The binder covers a two-part surface on its target, a DUF4136 domain-containing protein from a Gemmatimonadota bacterium. One part is a mostly hydrophobic helix near the N-terminus. The other is a highly charged helix near the C-terminus, together with nearby strands and loops.

Target sequence: MTKKVVPLAKFLLALFLVTGCYYATPSSFLGGINSIGIPLPGNQTSEQSVADSLTEASLSAFSQEGRLRIADEEGADAILYLDILSVEDSFHPSAQSVDQYRFSVVVSVEIKAFEGPVLLKQYEATGWGTYEEDAEREQAIGKAVRMVVRDIIDRSTWTKTTPRRPYIPN

The starting design is a helical minibinder of 85 residues: DEFYDYLFDLLDKFDPEEIYYVLEYLVKNNFPENIVFLFARKHFRTEDDPVLREKAKKITLEYAKKKGPEAYEMAKAMFEELENQ

Predicted starting complex, target first:
Amino acid sequence: MTKKVVPLAKFLLALFLVTGCYYATPSSFLGGINSIGIPLPGNQTSEQSVADSLTEASLSAFSQEGRLRIADEEGADAILYLDILSVEDSFHPSAQSVDQYRFSVVVSVEIKAFEGPVLLKQYEATGWGTYEEDAEREQAIGKAVRMVVRDIIDRSTWTKTTPRRPYIPN
Amino acid sequence: DEFYDYLFDLLDKFDPEEIYYVLEYLVKNNFPENIVFLFARKHFRTEDDPVLREKAKKITLEYAKKKGPEAYEMAKAMFEELENQ
């Protein structure tokens, strides 16, 4: 058995997070922009229904957040770029209940200000949902993409402040 | 300041047990609710074991109750949303 640094690593990690979280204040959502465009996701998979579900989840979550207006790409302060990198269904047997399948998705996420800096640098978010029968798979896809979108919202709450493009109504 | 980028890069490397450990630390040290709830949501999204998800939910609700009725109602609504997605 190797000597583990898990207790020390956890203490250092907790100390770092305490310092960071203690200085973290609620910031402007995505650096104080007023609007976001959400174009159709890119899709490296053969499953269009995942892209459709991700689009619906993204629009719903950003509308429910309420701090941003959903706008066309041409008029938005920033653009949410999504690219579905992979999907996977895996089998998860259960000794206690009916066997289940797990749908998983990996999505590349980036948010850029219109003709400006990156507000949320590219990262990969993962989501999952379980189902027992093929008829339930769409619900599992929905759960998976909502996990991805919730992660985006959480991360967007803590983005650094950037200069905002002035909104000029027509 | 790049602090938030570093925080999220670290969170991407945490497994559910590590996220729970941090959540427990934040709860015990009475950190601001927005940070506690962020880690509670991250744990819920990553933890496969429903028993362990309930454990994290429990400490989060107890923390929110001590913060006050508004925080408690916010925490309850958060978990209802997460559980019903």

Every structure here is computed rather than measured, and so is every gain, loss or tie. Each round makes its replacements in the best design so far, called the reference, and is judged against it.

Round 1 combines D1R and N34S, and the pair is expected to hurt. In the reference, the binder's first residue only grazes target K160, while N34 in helix 3 rests against target W158. The variant cannot be placed reliably on the target, so its contacts are unknown. Arginine might repel K160, and serine offers the tryptophan less surface, but neither explanation is tested separately. The starting design remains the reference.

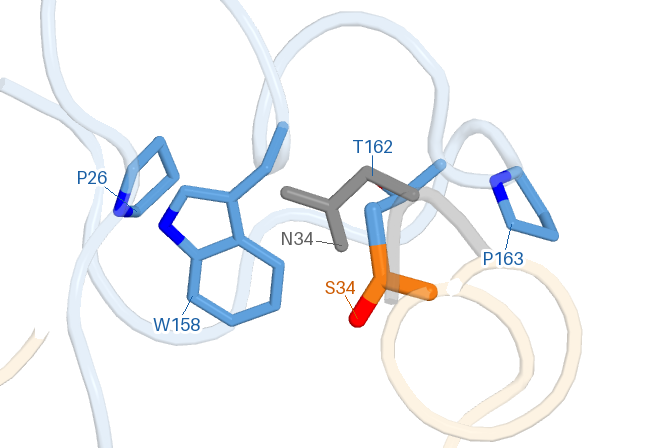
N34S near target W158 and P26, with the old side chain in gray, the new one in orange and target residues in blue. The close-ups each come from a single predicted structure, whose polar contacts are dashed; some don't hold up in repeat predictions, and the text doesn't count them.

Round 2 tries F31E with E47R and is inferior by the score. Binder F31, in a loop, lies against target V18 and Y22, whereas loop residue E47 just brushes target W128. Again no dependable complex emerges. Putting a carboxylate on a hydrophobic patch is a plausible cost, although the charge reversal at 47 could also contribute. Neither replacement is kept.

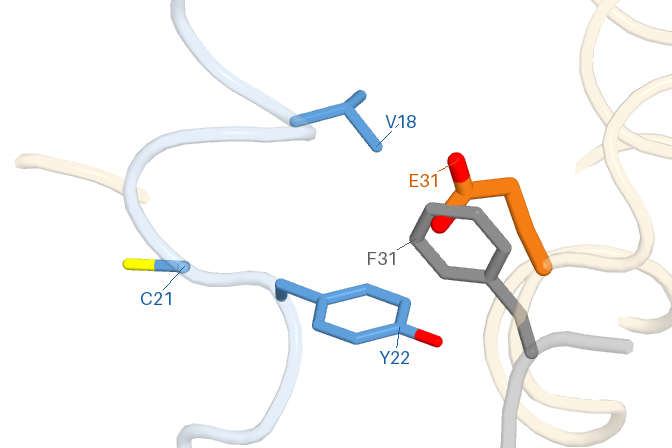
F31E beside target V18, C21 and Y22.

In round 3, F3R and M74Q together are expected to help. F3 in binder helix 1 sits against target G20, and the arginine replacing it hydrogen-bonds to that glycine's backbone. Glycine leaves its backbone accessible, which may suit a long donor side chain. Position 74, in helix 5, has no consistent target contact either way.

The surroundings shift too. Binder Y4 gains a hydrogen bond to the backbone of target T25 and contact with K160, and binder L7 reaches target V18. Meanwhile binder F31, N34 and I35 lose touch with target Y22, W158 and C21, respectively. R3 is the more obvious contributor, but the pair is tested together and both enter the reference.

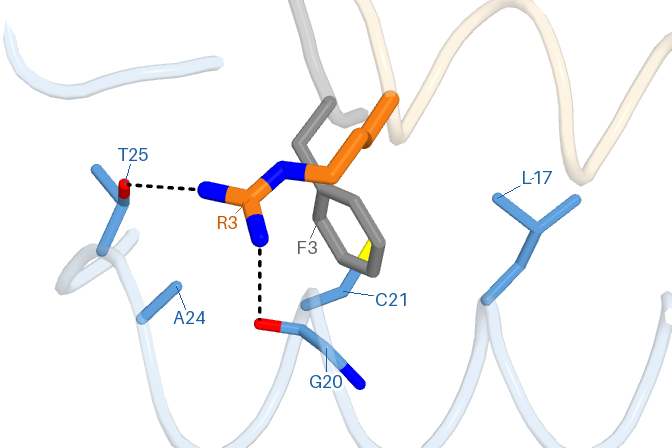
F3R with target L17, G20, C21, A24 and T25.

Round 4 brings F31Y and L82E, giving a design that is superior by the score. The tyrosine keeps the loop's contact with target V18. In helix 5, L82 has no regular partner on the target, and E82 comes just within reach of target R150. Binder R45 and E81 also settle against R150, while Y4 gives up its hydrogen bond to target T25 and its contacts with T159 and K160. An extra acid near an arginine makes electrostatic sense, as does a hydroxyl on a ring that may be partly exposed, though the contacts do not show which matters. Both are carried forward.

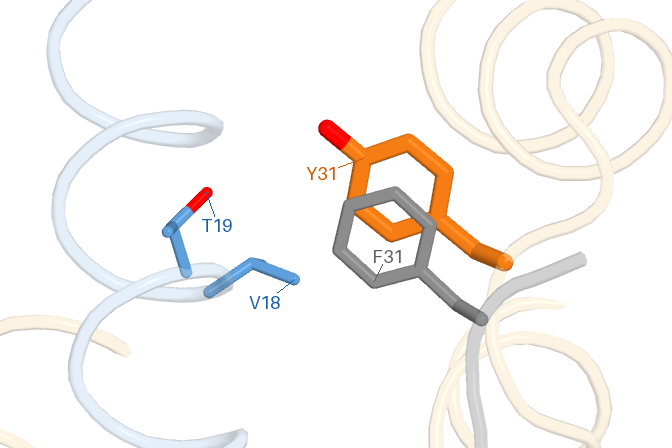
F31Y next to target V18 and T19.

Round 5, Q74M plus N84D, is expected to hurt. The restored methionine, like the glutamine, makes no lasting contact. N84, in the binder's tail, leans on target K143. Aspartate keeps that contact and adds a backbone hydrogen bond to K143, along with salt bridges to K143 and R146. Binder Y4 also recovers its bond to target T25. All this looks favorable, so the contacts do not explain the result. The reference stays as it is.

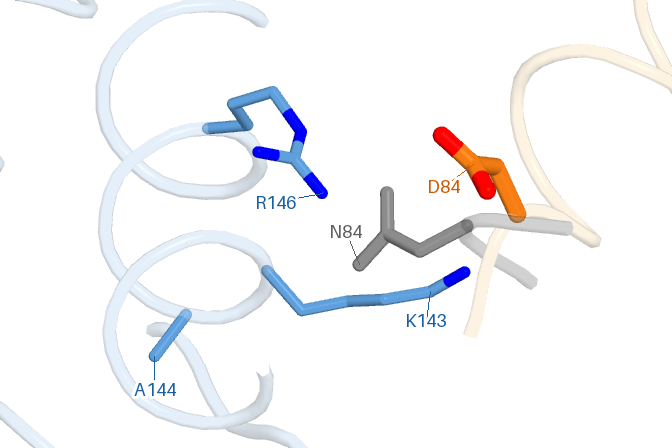
N84D alongside target K143, A144 and R146.

With F8G and N34K, round 6 is far inferior by the score. F8 in helix 1 presses against target R155 and W158, while N34 has no stable contact in this reference. The variant's placement is too uncertain to read. Glycine removes the ring and tends to destabilize a helix, so it is a likely culprit, though the lysine cannot be cleared. Both are dropped.

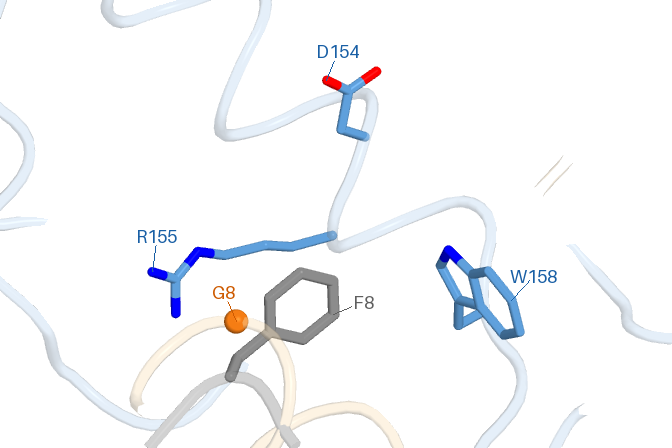
F8G facing target D154, R155 and W158.

Round 7 pairs L10K with K42Q and is expected to hurt badly. L10 in helix 1 nestles against target L13 and A14, and K42 in helix 3 sits close to the like charge of target R155. Neutralizing K42 looks reasonable, yet the variant has no trustworthy binding geometry and is discarded. A lysine at 10 would put charge on a nonpolar patch near the target's own K10, which may outweigh any relief.

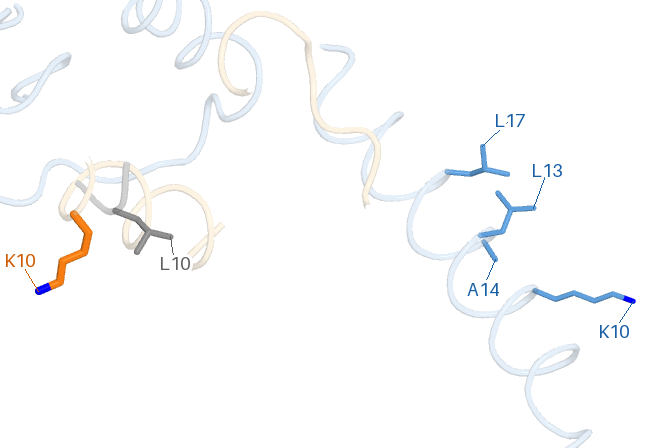
L10K among target K10, L13, A14 and L17.

F8N and F14Y, in round 8, come out greatly inferior by the score and are not retained. The reference has F8 on target R155 and W158, and loop residue F14 on target K10 and A14. No reliable arrangement is found for the variant. Small, polar asparagine probably cannot stand in for the ring at 8, which agrees with round 6, although the added hydroxyl at 14 may carry its own cost.

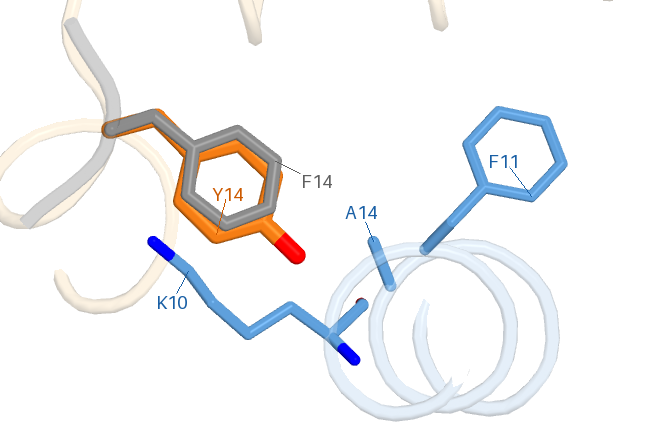
F14Y near target K10, F11 and A14, with the variant overlaid on the earlier design's pose.

Round 9 makes R3F and L7Y, both in helix 1, and they are expected to hurt a great deal. In the current reference both positions touch target L17, and both still do afterward. Y7 additionally reaches target C21, binder D5 meets target K121, and binder R53 leaves target W128. These modest changes do not account for so large a drop. Tyrosine may be too bulky at 7, or position 3 may prefer arginine, as round 3 suggests. R3 and L7 stay.

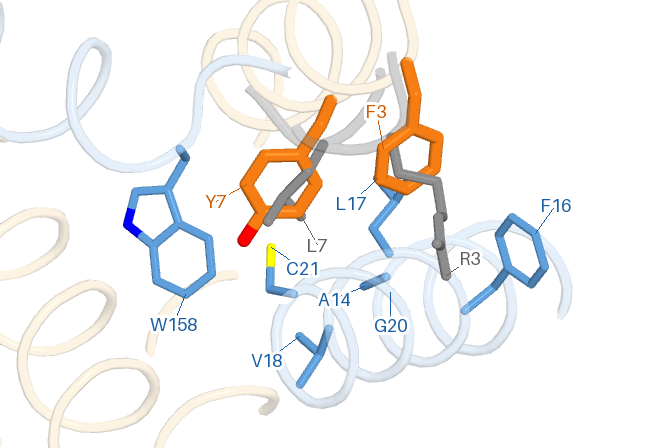
L7Y and R3F with target residues including L17, G20, C21 and W158.

Round 10 tests D9Q with K42Y, and the result is far inferior by the score. D9 in helix 1 forms a salt bridge with target K121, whereas glutamine finds no steady partner. Y42 trades the lysine's like-charge approach to target R155 for hydrogen bonds with D151 and R155. Binder E2 and D5 take over pairing with K121, binder D15 pairs with target K4, and R53 again leaves target W128. Losing D9's charge may matter, but with so much apparent compensation the cause is unclear. The pair is set aside.

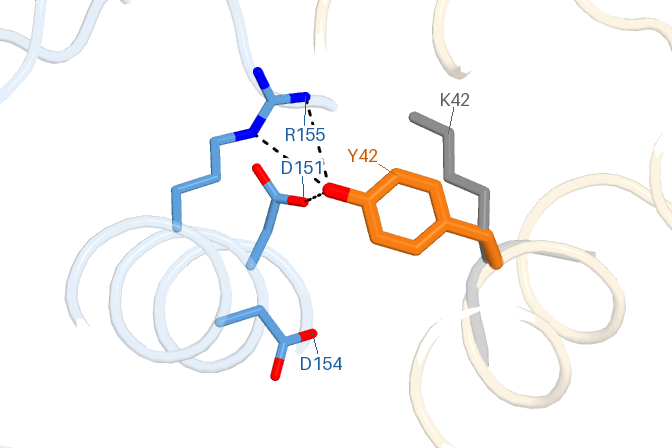
K42Y opposite target D151, D154 and R155.

In round 11, F8Y and Y31F are expected to hurt severely. They alter the rings that meet target R155 and W158 (position 8) and target V18 (position 31), and the resulting complex is too uncertain to describe. Each change is only a hydroxyl. Position 8 may have no room for one, or position 31 may benefit from having one. The reference is unchanged.

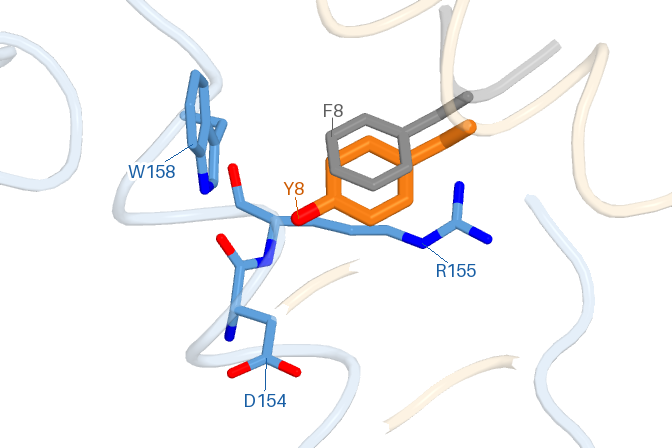
F8Y by target D154, R155 and W158.

Round 12 introduces E17G and R45K, leaving the design inferior by the score by a wide margin. E17 in helix 2 merely skims target K4. R45 in helix 3 is much busier: it forms salt bridges with target D151 and D154, lies along M147 and R150, and makes a backbone hydrogen bond with W128. The variant yields no credible placement and is rejected. Lysine keeps the charge but lacks arginine's reach and broad guanidinium group, so it may not sustain that network. Glycine could also weaken helix 2.

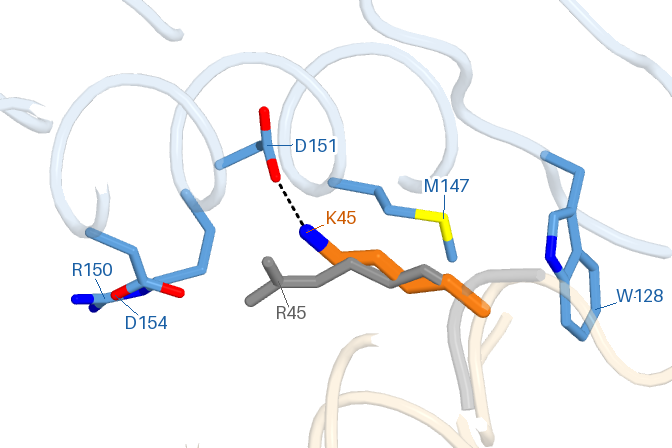
R45K amid target W128, M147, R150, D151 and D154.

Round 13, with E17D and E82Y, is about level by the score. Aspartate at 17 stays at the fringe of target K4, and position 82 exchanges a marginal contact with target R150 for packing against M147. Binder Y4 regains its bond to target T25, but binder R45 and E81 stop resting on R150. The gains and losses may cancel, and the reference stands.

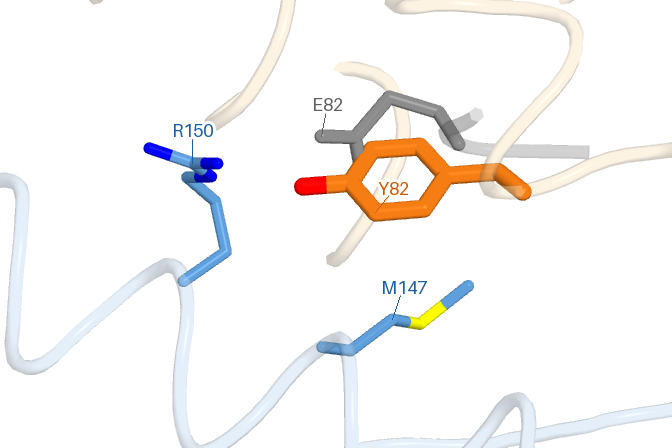
E82Y with target M147 and R150.

The replacements in round 14, R3K and E18Q, are expected to hurt. R3 lies against target L17, while E18 in helix 2 touches target V6 and forms a salt bridge with K10. Neither new side chain holds a contact, and binder R41 ends up near the like charge of target R150. Either loss could explain the decline, so R3 and E18 both remain.

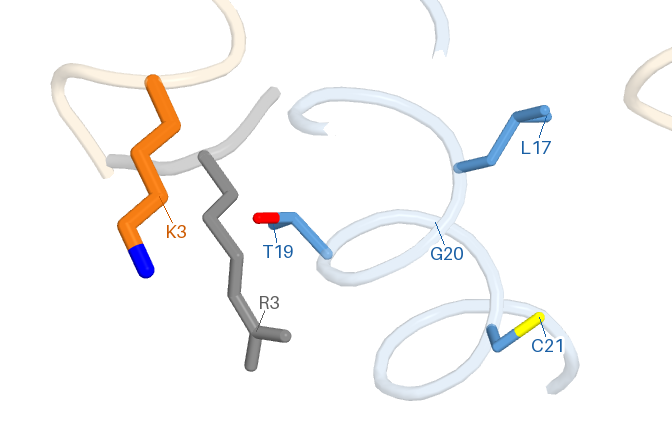
R3K near target L17, T19, G20 and C21.

Round 15 combines Y31F and L38M and proves much inferior by the score. Y31 covers target V18, and L38 in helix 3 fits against target D154 and W158. The variant cannot be positioned with confidence and is not adopted. Flexible methionine may fill that space less well than branched leucine. Y31F also appears in round 11, which hints that the hydroxyl is useful, but in both cases it has a companion.

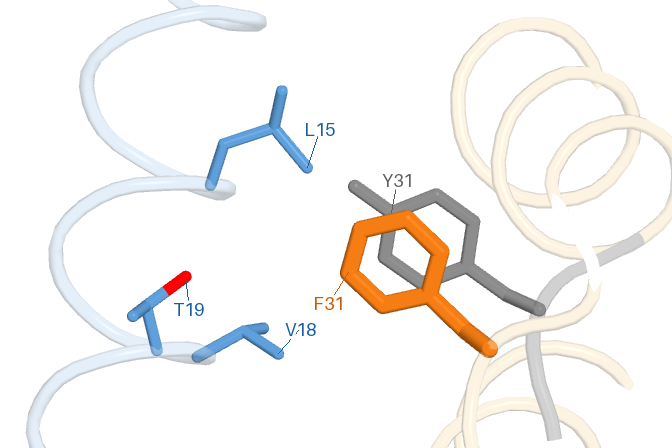
Y31F beside target L15, V18 and T19.

Round 16 joins F14M to N84D, and the combination is expected to help. F14 rests on target K10 and A14, whereas methionine only brushes K10. D84 keeps the contact with target K143 and adds a salt bridge to R146. Binder Y4 recovers its hydrogen bond to the backbone of target T25 and gains contact with S27 and T159, while binder R53 leaves target W128.

N84D and a similar Y4 shift also occur in round 5, with the opposite outcome. The difference therefore points to the partner replacement: F14M may be beneficial, Q74M harmful, or both. M14 and D84 are kept.

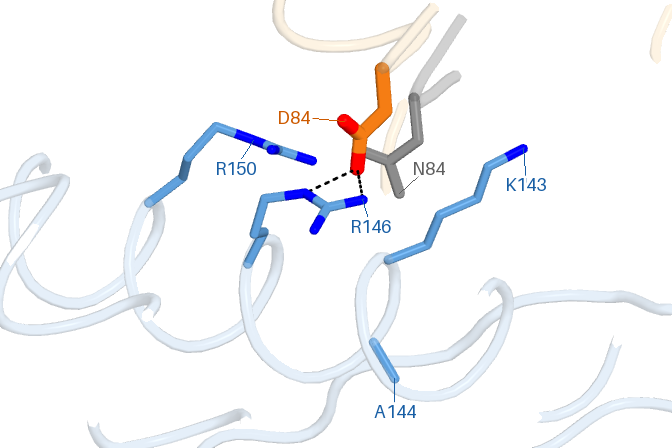
N84D with target K143, A144, R146 and R150.

That design is the best overall. It carries F3R, F14M, F31Y, M74Q, L82E and N84D, is far superior to the start by the score, and has a confidently predicted interface.

Final sequence: DERYDYLFDLLDKMDPEEIYYVLEYLVKNNYPENIVFLFARKHFRTEDDPVLREKAKKITLEYAKKKGPEAYEQAKAMFEEEEDQ

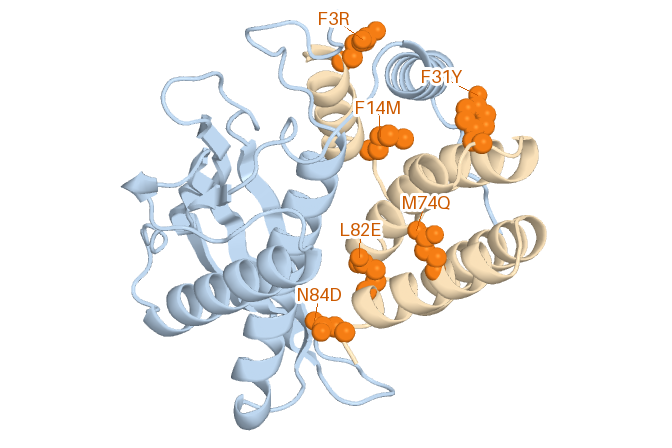
The whole final complex, with the target in pale blue, the binder in pale orange and side chains that differ from the start as orange spheres.

Along the target's N-terminal helix, the predictions favor a nonpolar binder face. L7 and L10 cover target L17, L13 and A14, while Y21, V22 and Y25 surround target F11, and Y31, I35 and F39 meet target V18. Around target W158 they favor Y4, phenylalanine at 8 and leucine at 38, with arginine at 3 hydrogen-bonding to the nearby T25 loop.

On the charged surface they favor complementary side chains: binder R41 and R45 against target D154, and the binder acids D12, E18, D48, E82 and D84 against target R155, K10, R102, R150 and R146, respectively.

The changes to avoid are charges at binder positions 10 and 31, replacement of F8, a bulkier ring at 7, lysine for arginine at 3 or 45, and neutralization of D9 or E18. Each of these warnings comes from paired replacements, so it is an inference about the individual residue. Extra hydrogen bonds or salt bridges alone do not guarantee better predicted binding.